# Antibody mutations at a helical site on rubrerythrin

The target is rubrerythrin from Mahella, possibly a single domain of the protein: MYADKSDLVRRIREAMEGERHDAAFYAVLIEMAPPEDKDIIKGIREDELKHYRMFSDMYTYLTGSSISVPEPEISPPKSYKDGLASAIMGETNAVEEYRIILIEAPFWYMKNWMYIIVTDEQKHADRFNMLYSRA

The starting binder is an antibody Fv with heavy and light chains: VH: EVKLQQSGAELARPGTSVKLSCKASGYTSTDDISQWIKQRPGQGLEWIGAVVFENGATRFSQKFKGKATLTADKSSSTAYMQLSSLSSEDSAVYFCARQPGDSPGGPPGAMLYWGQGTSVTVSA VL: DIVMTQSQKFMSTSIGDRVSITCKASQNYGFFVAWYQQKPGQSPKLLIYSATNRYTGVPDRFIGSESGTDFTLTISNMQSEDLADYFCQQSLLVRLAFGAGTKLELK

Predicted structure:
């Protein structure tokens, strides 16, 4: 039995906010990216949109209520390479934060989803690293 | 033995509403999900939406937002679906099914128990 | 919305044959994929859950398998009672999606 449902709900809401931020940030990176990198970043952004929907469903399942998190305004990074570095750090931080959600999730369905989301975030960090090393 | 009993056939006029029910017997879990599925004659299964018994949370396929309303009464283990603004396209058999919550031994993500189906006919 | 694609609406088969019905998910939403059998005038009946697990009482000739976003139901020794419609279904917590179905028919 998980002892404090309010911590899990808070973590999921924060994850929803992070996913919205990352979707907006990666749209900026796509605009800055050389042509050969754009499709990779677009694929990562599509995963972030998927993750937002998954967290939103978890939030509603746990609380009985829905929330909508708007996309924030994004200040462009100094350079494309600086943006990639920020993306790597953001994705690896998300791995750590989302593992807590995975551990605390009370249902096998949620744990399976969190496994998918956590491994996606690690995959994104690896792909951004590849782009960073060749930028 | 778990049995889902759905309400009887409905004959309705266009523009009206109907409310279907689905009652479980032999069943006591409140963390289950009541799923609703549409099937027109000779057609496949379409997911309509879901309601969670514990807290009344709902989700709908995009096609059925605004068409269907789902509620659940956990004290009676009964779920309800209301279909509004009926048209001939709503004529179908409607199934309820129960997706067990996270109970041990249940088939996760699957609908183990199905009702017998309720026929809704919308005639001019 | 989740999209599950069963590309073949009909499959012709013979008693004793090995038959494989395929289903493809639009994205990787995990392995909570179920297979149902439906005969005319009946409710669907659960065969396979979590992509590969046979539900209690389902004959061992029904075999579920997965590879990435591709899911397969195989009937290894088709029997006359296996002539039915087969649907795959992906679960994403409370959200579901069904494939359009595959009808098995005798040659």
């Amino acid at each position: 039995m998980y002892a404090d449902k309010s911590d899990l709900v808070r973590r999921i809401r924060e994850a929803m906010e992070g996913e919205r931020h990352d979707a907006a940030f990666y749209a900026v990176l796509i605009e800055m990216a050389p042509p050969e990198d754009k499709d990779i970043i677009k694929g990562i952004r599509e995963d972030e949109l998927k993750h937002y929907r998954m967290f939103s469903d978890m939030y509603t399942y746990l609380t009985g209520s829905s929330i909508s998190v708007p996309e924030p305004e994004i200040s462009p990074p100094k350079s494309y390479k600086d943006g990639l570095a920020s993306a790597i750090m953001g994705e690896t931080n998300a791995v750590e934060e989302y593992r807590i959600i995975l551990i605390e999730a009370p249902f096998w369905y949620m744990k399976n989803w969190m496994y998918i989301i956590v491994t996606d975030e690690q995959k994104h960090a690896d792909r951004f690293n590849m782009l960073y090393s060749r930028a | 033995e778990v049995k889902l009993q759905q309400s009887g056939a409905e004959l309705a006029r266009p523009g009206t509403s109907v409310k279907l029910s689905c009652k479980a017997s032999g069943y006591t879990s409140t963390d289950d999900i009541s799923q609703w599925i549409k099937q027109r004659p000779g057609q496949g299964l379409e997911w309509i939406g879901a309601v969670v018994f514990e807290n009344g949370a709902t989700r709908f396929s995009q096609k059925f937002k605004g068409k269907a309303t789902l509620t659940a009464d956990k004290s009676s283990s009964t779920a309800y679906m209301q279909l509004s603004s009926l048209s001939s396209e709503d004529s179908a058999v409607y199934f309820c099914a129960r997706q067990p919550g996270d109970s041990p031994g249940g088939p996760p993500g699957a609908m183990l128990y199905w009702g017998q189906g309720t026929s809704v006919t919308v005639s001019a | 919305d989740i999209v599950m694609t069963q590309s073949q609406k009909f499959m012709s088969t013979s008693i004793g044959d090995r038959v494989s019905i395929t289903c493809k998910a639009s994205q990787n939403y995990g392995f909570f994929v179920a297979w149902y059998q439906q005969k005319p005038g009946q409710s669907p009946k659960l065969l396979i859950y979590s992509a590969t697990n046979r539900y209690t009482g389902v004959p061992d000739r029904f075999i579920g398998s997965e590879s990435g976003t591709d899911f397969t139901l195989t009937i290894s020794n088709m029997q006359s009672e296996d002539l039915a419609d087969y649907f795959c279904q992906q679960s994403l917590l409370v959200r579901l999606a069904f494939g359009a179905g595959t009808k098995l028919e005798l040659k």

The site is mostly helical. One part runs from target K50 to S66 and includes M54, D57, M58 and Y61; the other runs from F107 to I116 and includes W108, Y109, N112 and W113. Residues are numbered sequentially along each chain, and antibody residues are labelled heavy or light. All structures and outcomes here are model predictions, and none has been checked by experiment.

In the starting design, which is the current lead at the outset, heavy I33 and V52 and light L93 and V94 surround target Y61. Heavy R59 and light R95 form salt bridges with target D57, while CDR-H3 lies against target F107, W108 and Y109.

## CDR-H3 and CDR-L3 across the site

Trial 1 combines heavy G101A, D102N and G109F, and the model finds the variant much less likely to bind. In the current lead, heavy G101 grazes target Y109, heavy D102 packs against target F107 and hydrogen-bonds to the W108 backbone, and heavy G109 makes a backbone hydrogen bond to target Y109. The variant has no reliable pose. Replacing both glycines may crowd or stiffen the loop, but no single mutation can be blamed.

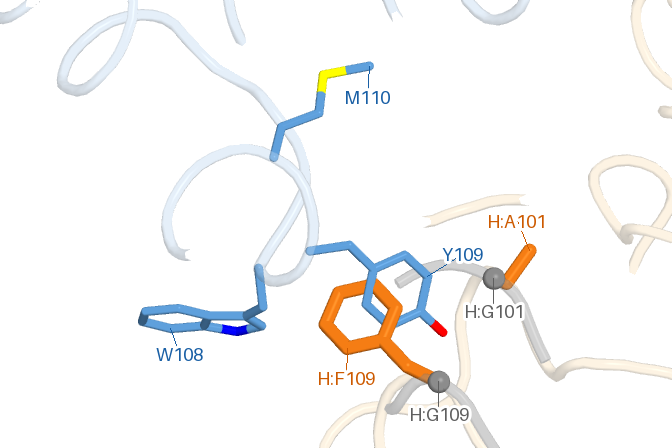
Heavy G101A and G109F overlaid on the earlier pose near target W108, Y109 and M110, with old side chains in gray, new ones in orange and target residues in blue. The close-ups each come from a single predicted structure, whose polar contacts are dashed; the discussion ignores those that don't recur across predictions.

In trial 2, light R95D makes predicted binding much less likely. This CDR-L3 arginine packs against target D57 and forms a salt bridge with it. Aspartate would bring like charges together, a plausible reason why the model cannot place the variant with confidence.

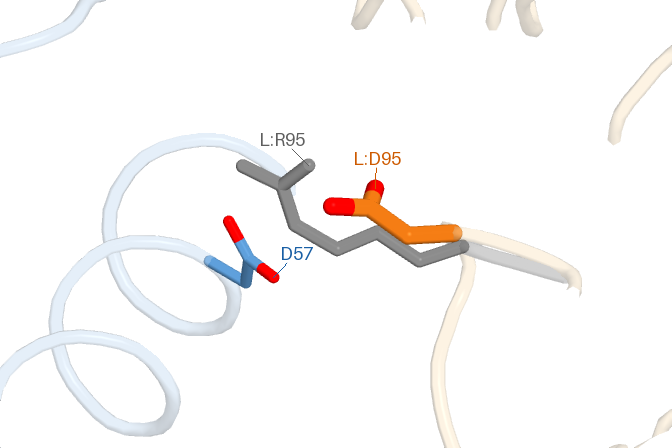
Light R95D beside target D57, overlaid on the earlier pose.

Trial 3, light L93V, leaves the modelled likelihood of binding about the same. The leucine contacts target D57, M58, Y61, Y109 and W113. The shorter valine keeps D57, M58 and W113 and picks up M54, but loses both tyrosines, and the hydrogen bond from heavy G109 disappears. A smaller hydrophobic residue seems tolerable here, though without benefit, and leucine stays.

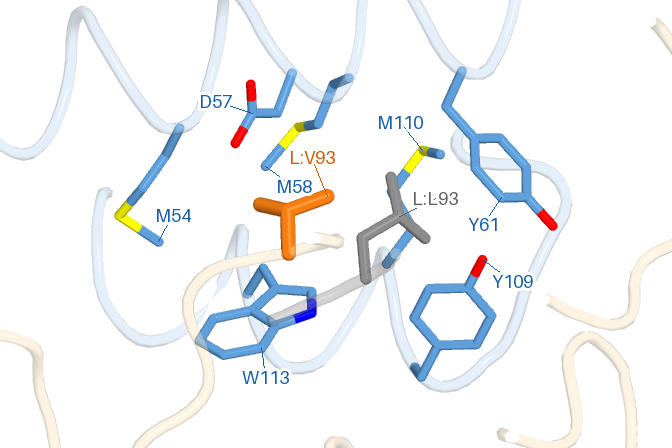
Light L93V among target M54, D57, M58, Y61, Y109 and W113.

With light R95Q in trial 4, the antibody is about as likely to bind as before, by the model. Glutamine gives up the salt bridge but still packs against target D57 and hydrogen-bonds to it, including through the backbone. Elsewhere, heavy A57 gains contact with target G64 and light L92 with target D57, while heavy R59 loses its hydrogen bond to target T60. Together with trial 2, this suggests that a neutral hydrogen-bonding partner can replace the positive charge, whereas an acid cannot. The current lead keeps arginine.

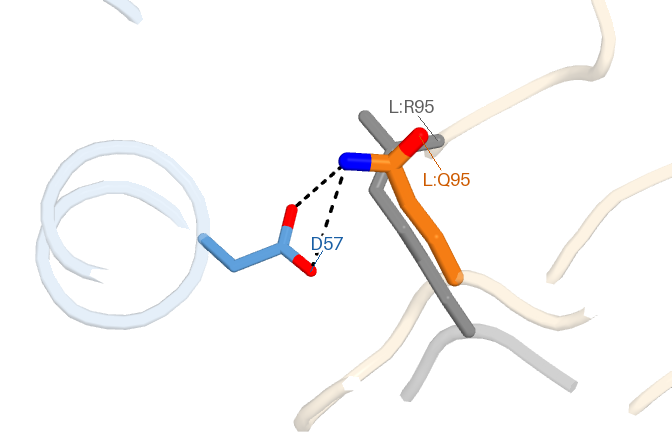
Light R95Q next to target D57.

Trial 5 introduces heavy P108I with light L92Y and R95V, a set predicted to be far less likely to bind. Originally, heavy P108 rests on target Y109, light L92 on target M54 and W113, and light R95 on target D57. No dependable pose emerges. Valine offers D57 no polar side chain, and tyrosine may be too bulky at light 92, but these effects cannot be separated from the loss of the proline.

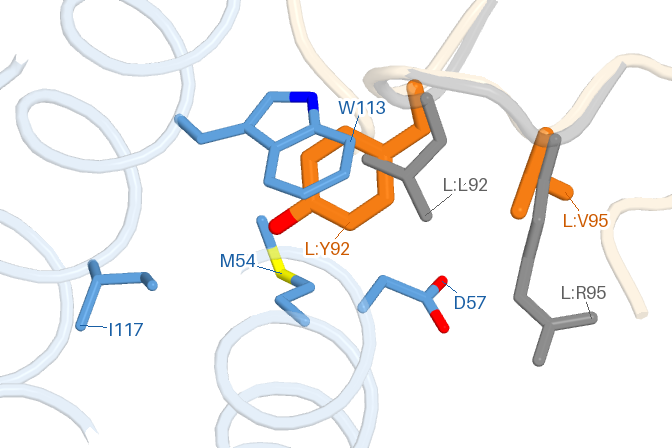
Light L92Y and R95V overlaid on the earlier pose near target M54, D57, W113 and I117.

## CDR-L1 and its CDR-L3 neighbours

Trial 6 tests light N28Q, L92F and L93H, and the modelled chance of binding drops sharply. Light N28 only brushes target K50, whereas the leucines pack against a largely hydrophobic surface that includes target M54, M58 and W113. Rigid rings may fit that surface poorly, although the pose is uncertain and the mutations are not tested separately.

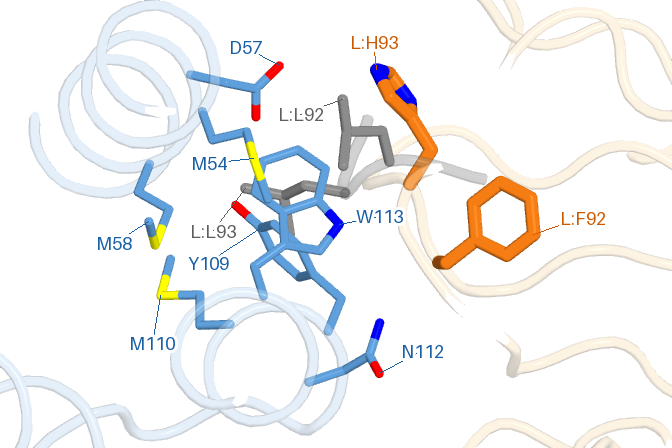
Light L92F and L93H with target M54, D57, M58, Y109, N112 and W113.

Light Y29M, in trial 7, is much less likely to bind according to the model. The CDR-L1 tyrosine makes only marginal contact with target K50 and R53, yet the methionine variant has no trustworthy pose. Those contacts do not explain so large a loss.

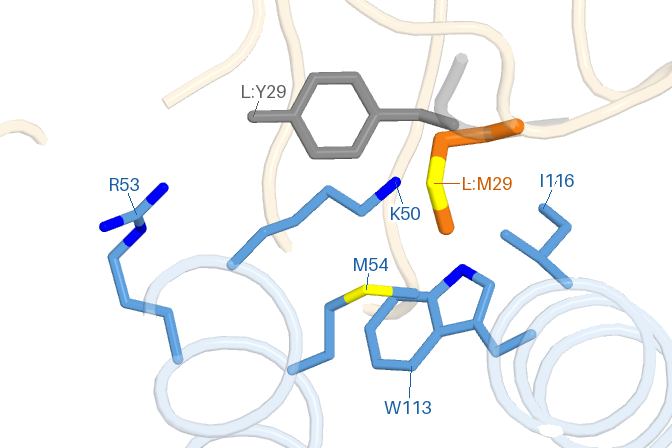
Light Y29M overlaid on the earlier pose near target K50, R53, M54, W113 and I116.

In trial 8, light Y29F, L93H and R95Y together make binding less likely in the prediction. The mutations remove a hydroxyl near target K50 and R53, put a polar ring where leucine meets target M58 and W113, and give up a salt bridge to target D57. The pose is unresolved, and any of them could contribute.

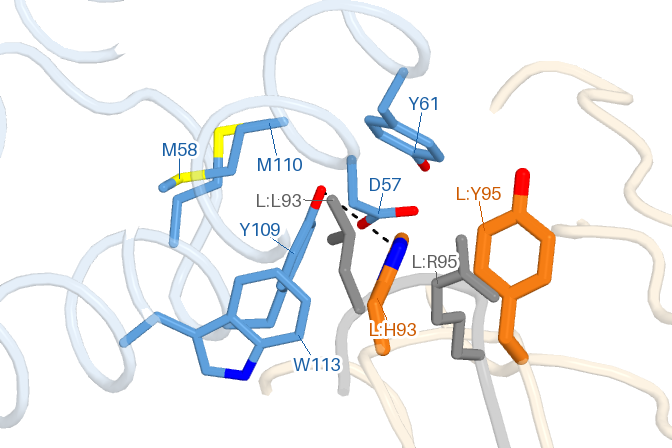
Light L93H and R95Y with target D57, M58, Y61, Y109 and W113.

For trial 9, light F32L, the model reports a far lower likelihood of binding. The phenylalanine has only glancing contact with target N112, and the leucine variant cannot be positioned reliably. The contacts give little explanation; the ring may help shape CDR-L1.

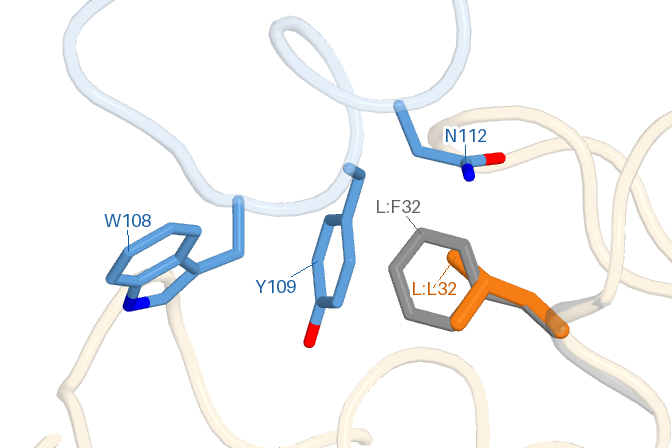
Light F32L overlaid on the earlier pose near target W108, Y109 and N112.

## Loop positions facing target Y109 and K50

Trial 10, light L93R, is predicted to be less likely to bind and yields no clear pose. Although target D57 is nearby, the leucine otherwise touches target M58 and aromatic side chains. Burying a long, charged residue there is probably costly, consistent with the tolerance for valine.

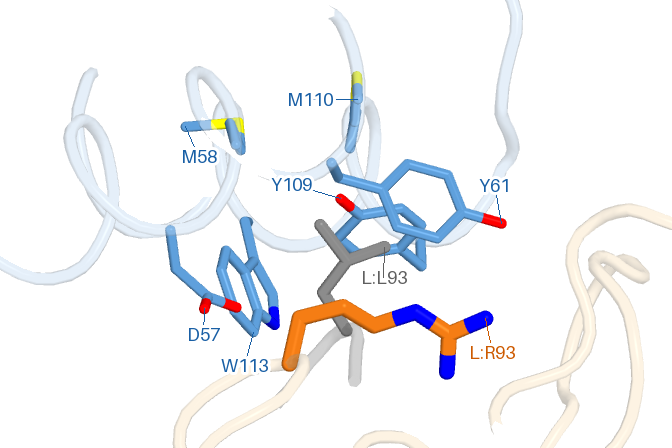
Light L93R among target D57, M58, Y61, Y109 and W113.

Heavy G109L in trial 11 lowers the computed likelihood of binding. The glycine's backbone hydrogen-bonds to target Y109, while the leucine variant's placement is uncertain. Trial 3 loses that bond without penalty, so the added bulk or a change in loop shape is the likelier cause.

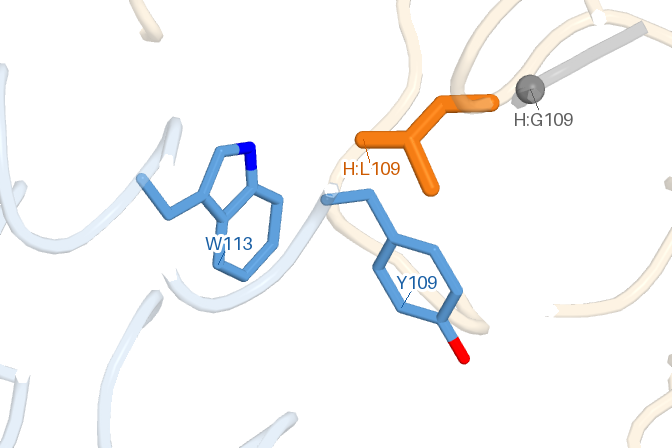
Heavy G109L near target Y109 and W113.

Trial 12 makes light Y29L, which the model considers far less likely to bind. Like methionine, leucine replaces the tyrosine beside target K50 and R53 and leaves no convincing pose. The results suggest that tyrosine has a role, perhaps in supporting the loop, that its slight contacts do not reveal.

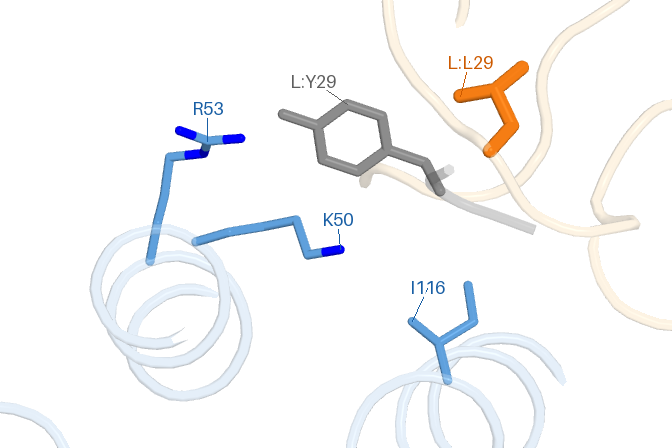
Light Y29L near target K50, R53 and I116.

With heavy G109P in trial 13, binding is less likely by the model, and the pose remains undefined. Proline restricts the backbone beside target Y109 and removes its amide hydrogen. Together with the leucine and phenylalanine variants, this points to a need for glycine's small size or flexibility.

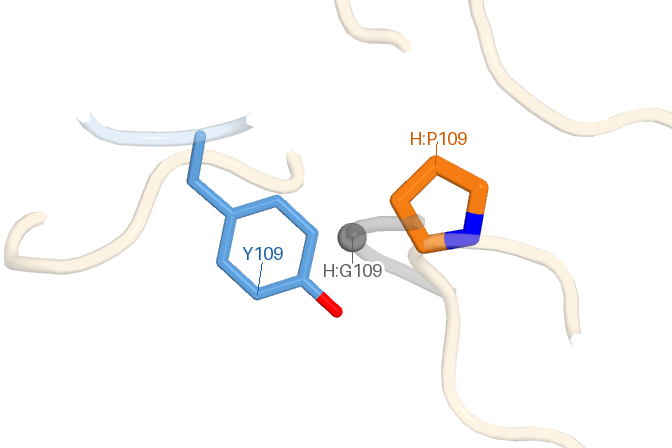
Heavy G109P beside target Y109, overlaid on the earlier pose.

## Around target Y61, F107 and N112

Trial 14, light V94L, makes the antibody more likely to bind in the model and becomes the current lead. Both valine and leucine pack against target Y61. Elsewhere, light Q27 gains a hydrogen bond to target E46 and light S91 gains one to target Y109, while heavy G109 loses its own. The longer side chain may fit Y61 better and reseat the light chain.

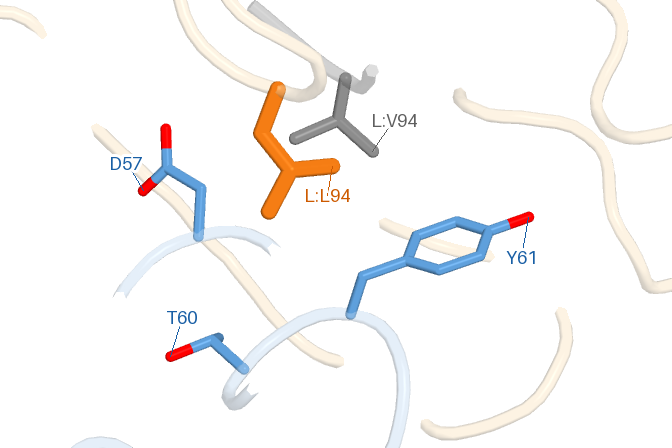
Light V94L with target D57, T60 and Y61.

Trial 15 adds heavy Q99E, D102Y and P108E, and predicted binding becomes more likely. At heavy 102, tyrosine loses the aspartate's hydrogen bond to the target W108 backbone but packs against both F107 and Y109. Heavy 99 goes from grazing target Y109 to having no stable contact, and heavy 108 trades packing on target Y109 for a faint touch on W108.

CDR-L1 contacts shift too. Light Y29 gains packing on target M54 and a backbone hydrogen bond with W113, and light F31 moves from target I116 to N112. Light F32 loses contact with target W113, and the light Q27 hydrogen bond disappears. Aromatic packing by heavy Y102 is a plausible contributor, but the gain belongs to the whole set, which is carried into the current lead.

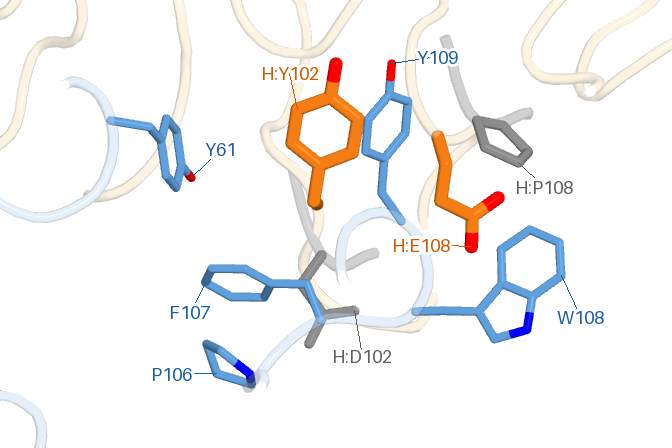
Heavy D102Y and P108E with target Y61, P106, F107, W108 and Y109.

In trial 16, light F32Y is more likely to bind, by the model, and is retained. In the current lead, the phenylalanine now packs against target W108, Y109 and N112. Tyrosine keeps the packing on Y109 and forms a hydrogen bond to N112, while heavy Y102 gains contact with target Y61. Given the leucine result in the starting design, this position appears to need a ring, with the hydroxyl adding a useful polar contact.

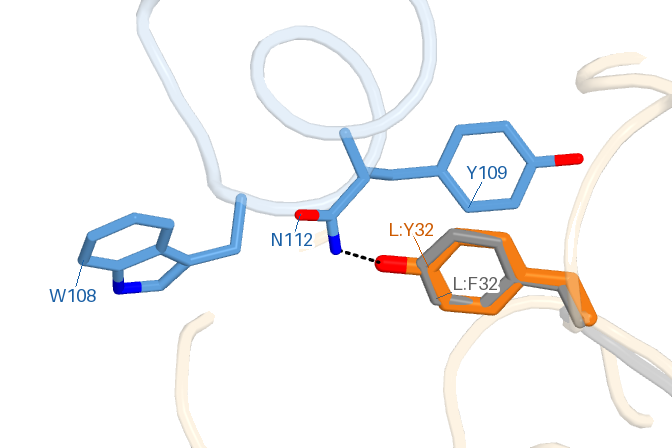
Light F32Y with target W108, Y109 and N112.

## The interface as a whole

The best design carries heavy Q99E, D102Y and P108E and light F32Y and V94L. It has a confidently predicted interface and is far more likely to bind than the starting design, by the model.

Its sequences are: VH: EVKLQQSGAELARPGTSVKLSCKASGYTSTDDISQWIKQRPGQGLEWIGAVVFENGATRFSQKFKGKATLTADKSSSTAYMQLSSLSSEDSAVYFCAREPGYSPGGPEGAMLYWGQGTSVTVSA VL: DIVMTQSQKFMSTSIGDRVSITCKASQNYGFYVAWYQQKPGQSPKLLIYSATNRYTGVPDRFIGSESGTDFTLTISNMQSEDLADYFCQQSLLLRLAFGAGTKLELK

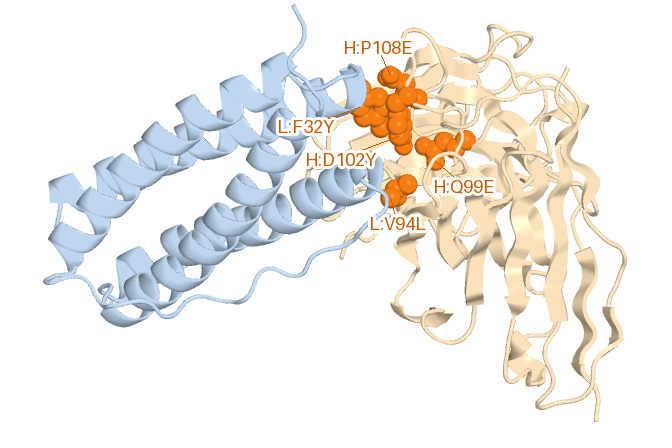
The final complex, with the target in pale blue, the binder in pale orange and side chains that differ from the start as orange spheres.

The predictions favor hydrophobic and aromatic packing around target Y61, Y109 and W113. Heavy I33 and V52 and light L93 and L94 enclose Y61, and light L92 and L93 cover W113. Leucine is preferred to valine at light 94, while either serves at light 93. Heavy Y102 spans target Y61, F107 and Y109, although its benefit is not isolated. Tyrosine is favored at light 29, against target K50, M54 and W113, and at light 32, where it hydrogen-bonds to target N112.

Target D57 is best met by positive or hydrogen-bonding partners: heavy R59, and arginine or glutamine at light 95. The predictions argue against aspartate at light 95, arginine at light 93, aliphatic replacements for the rings at light 29 and 32, and bulky or rigid substitutes for glycine at heavy 109.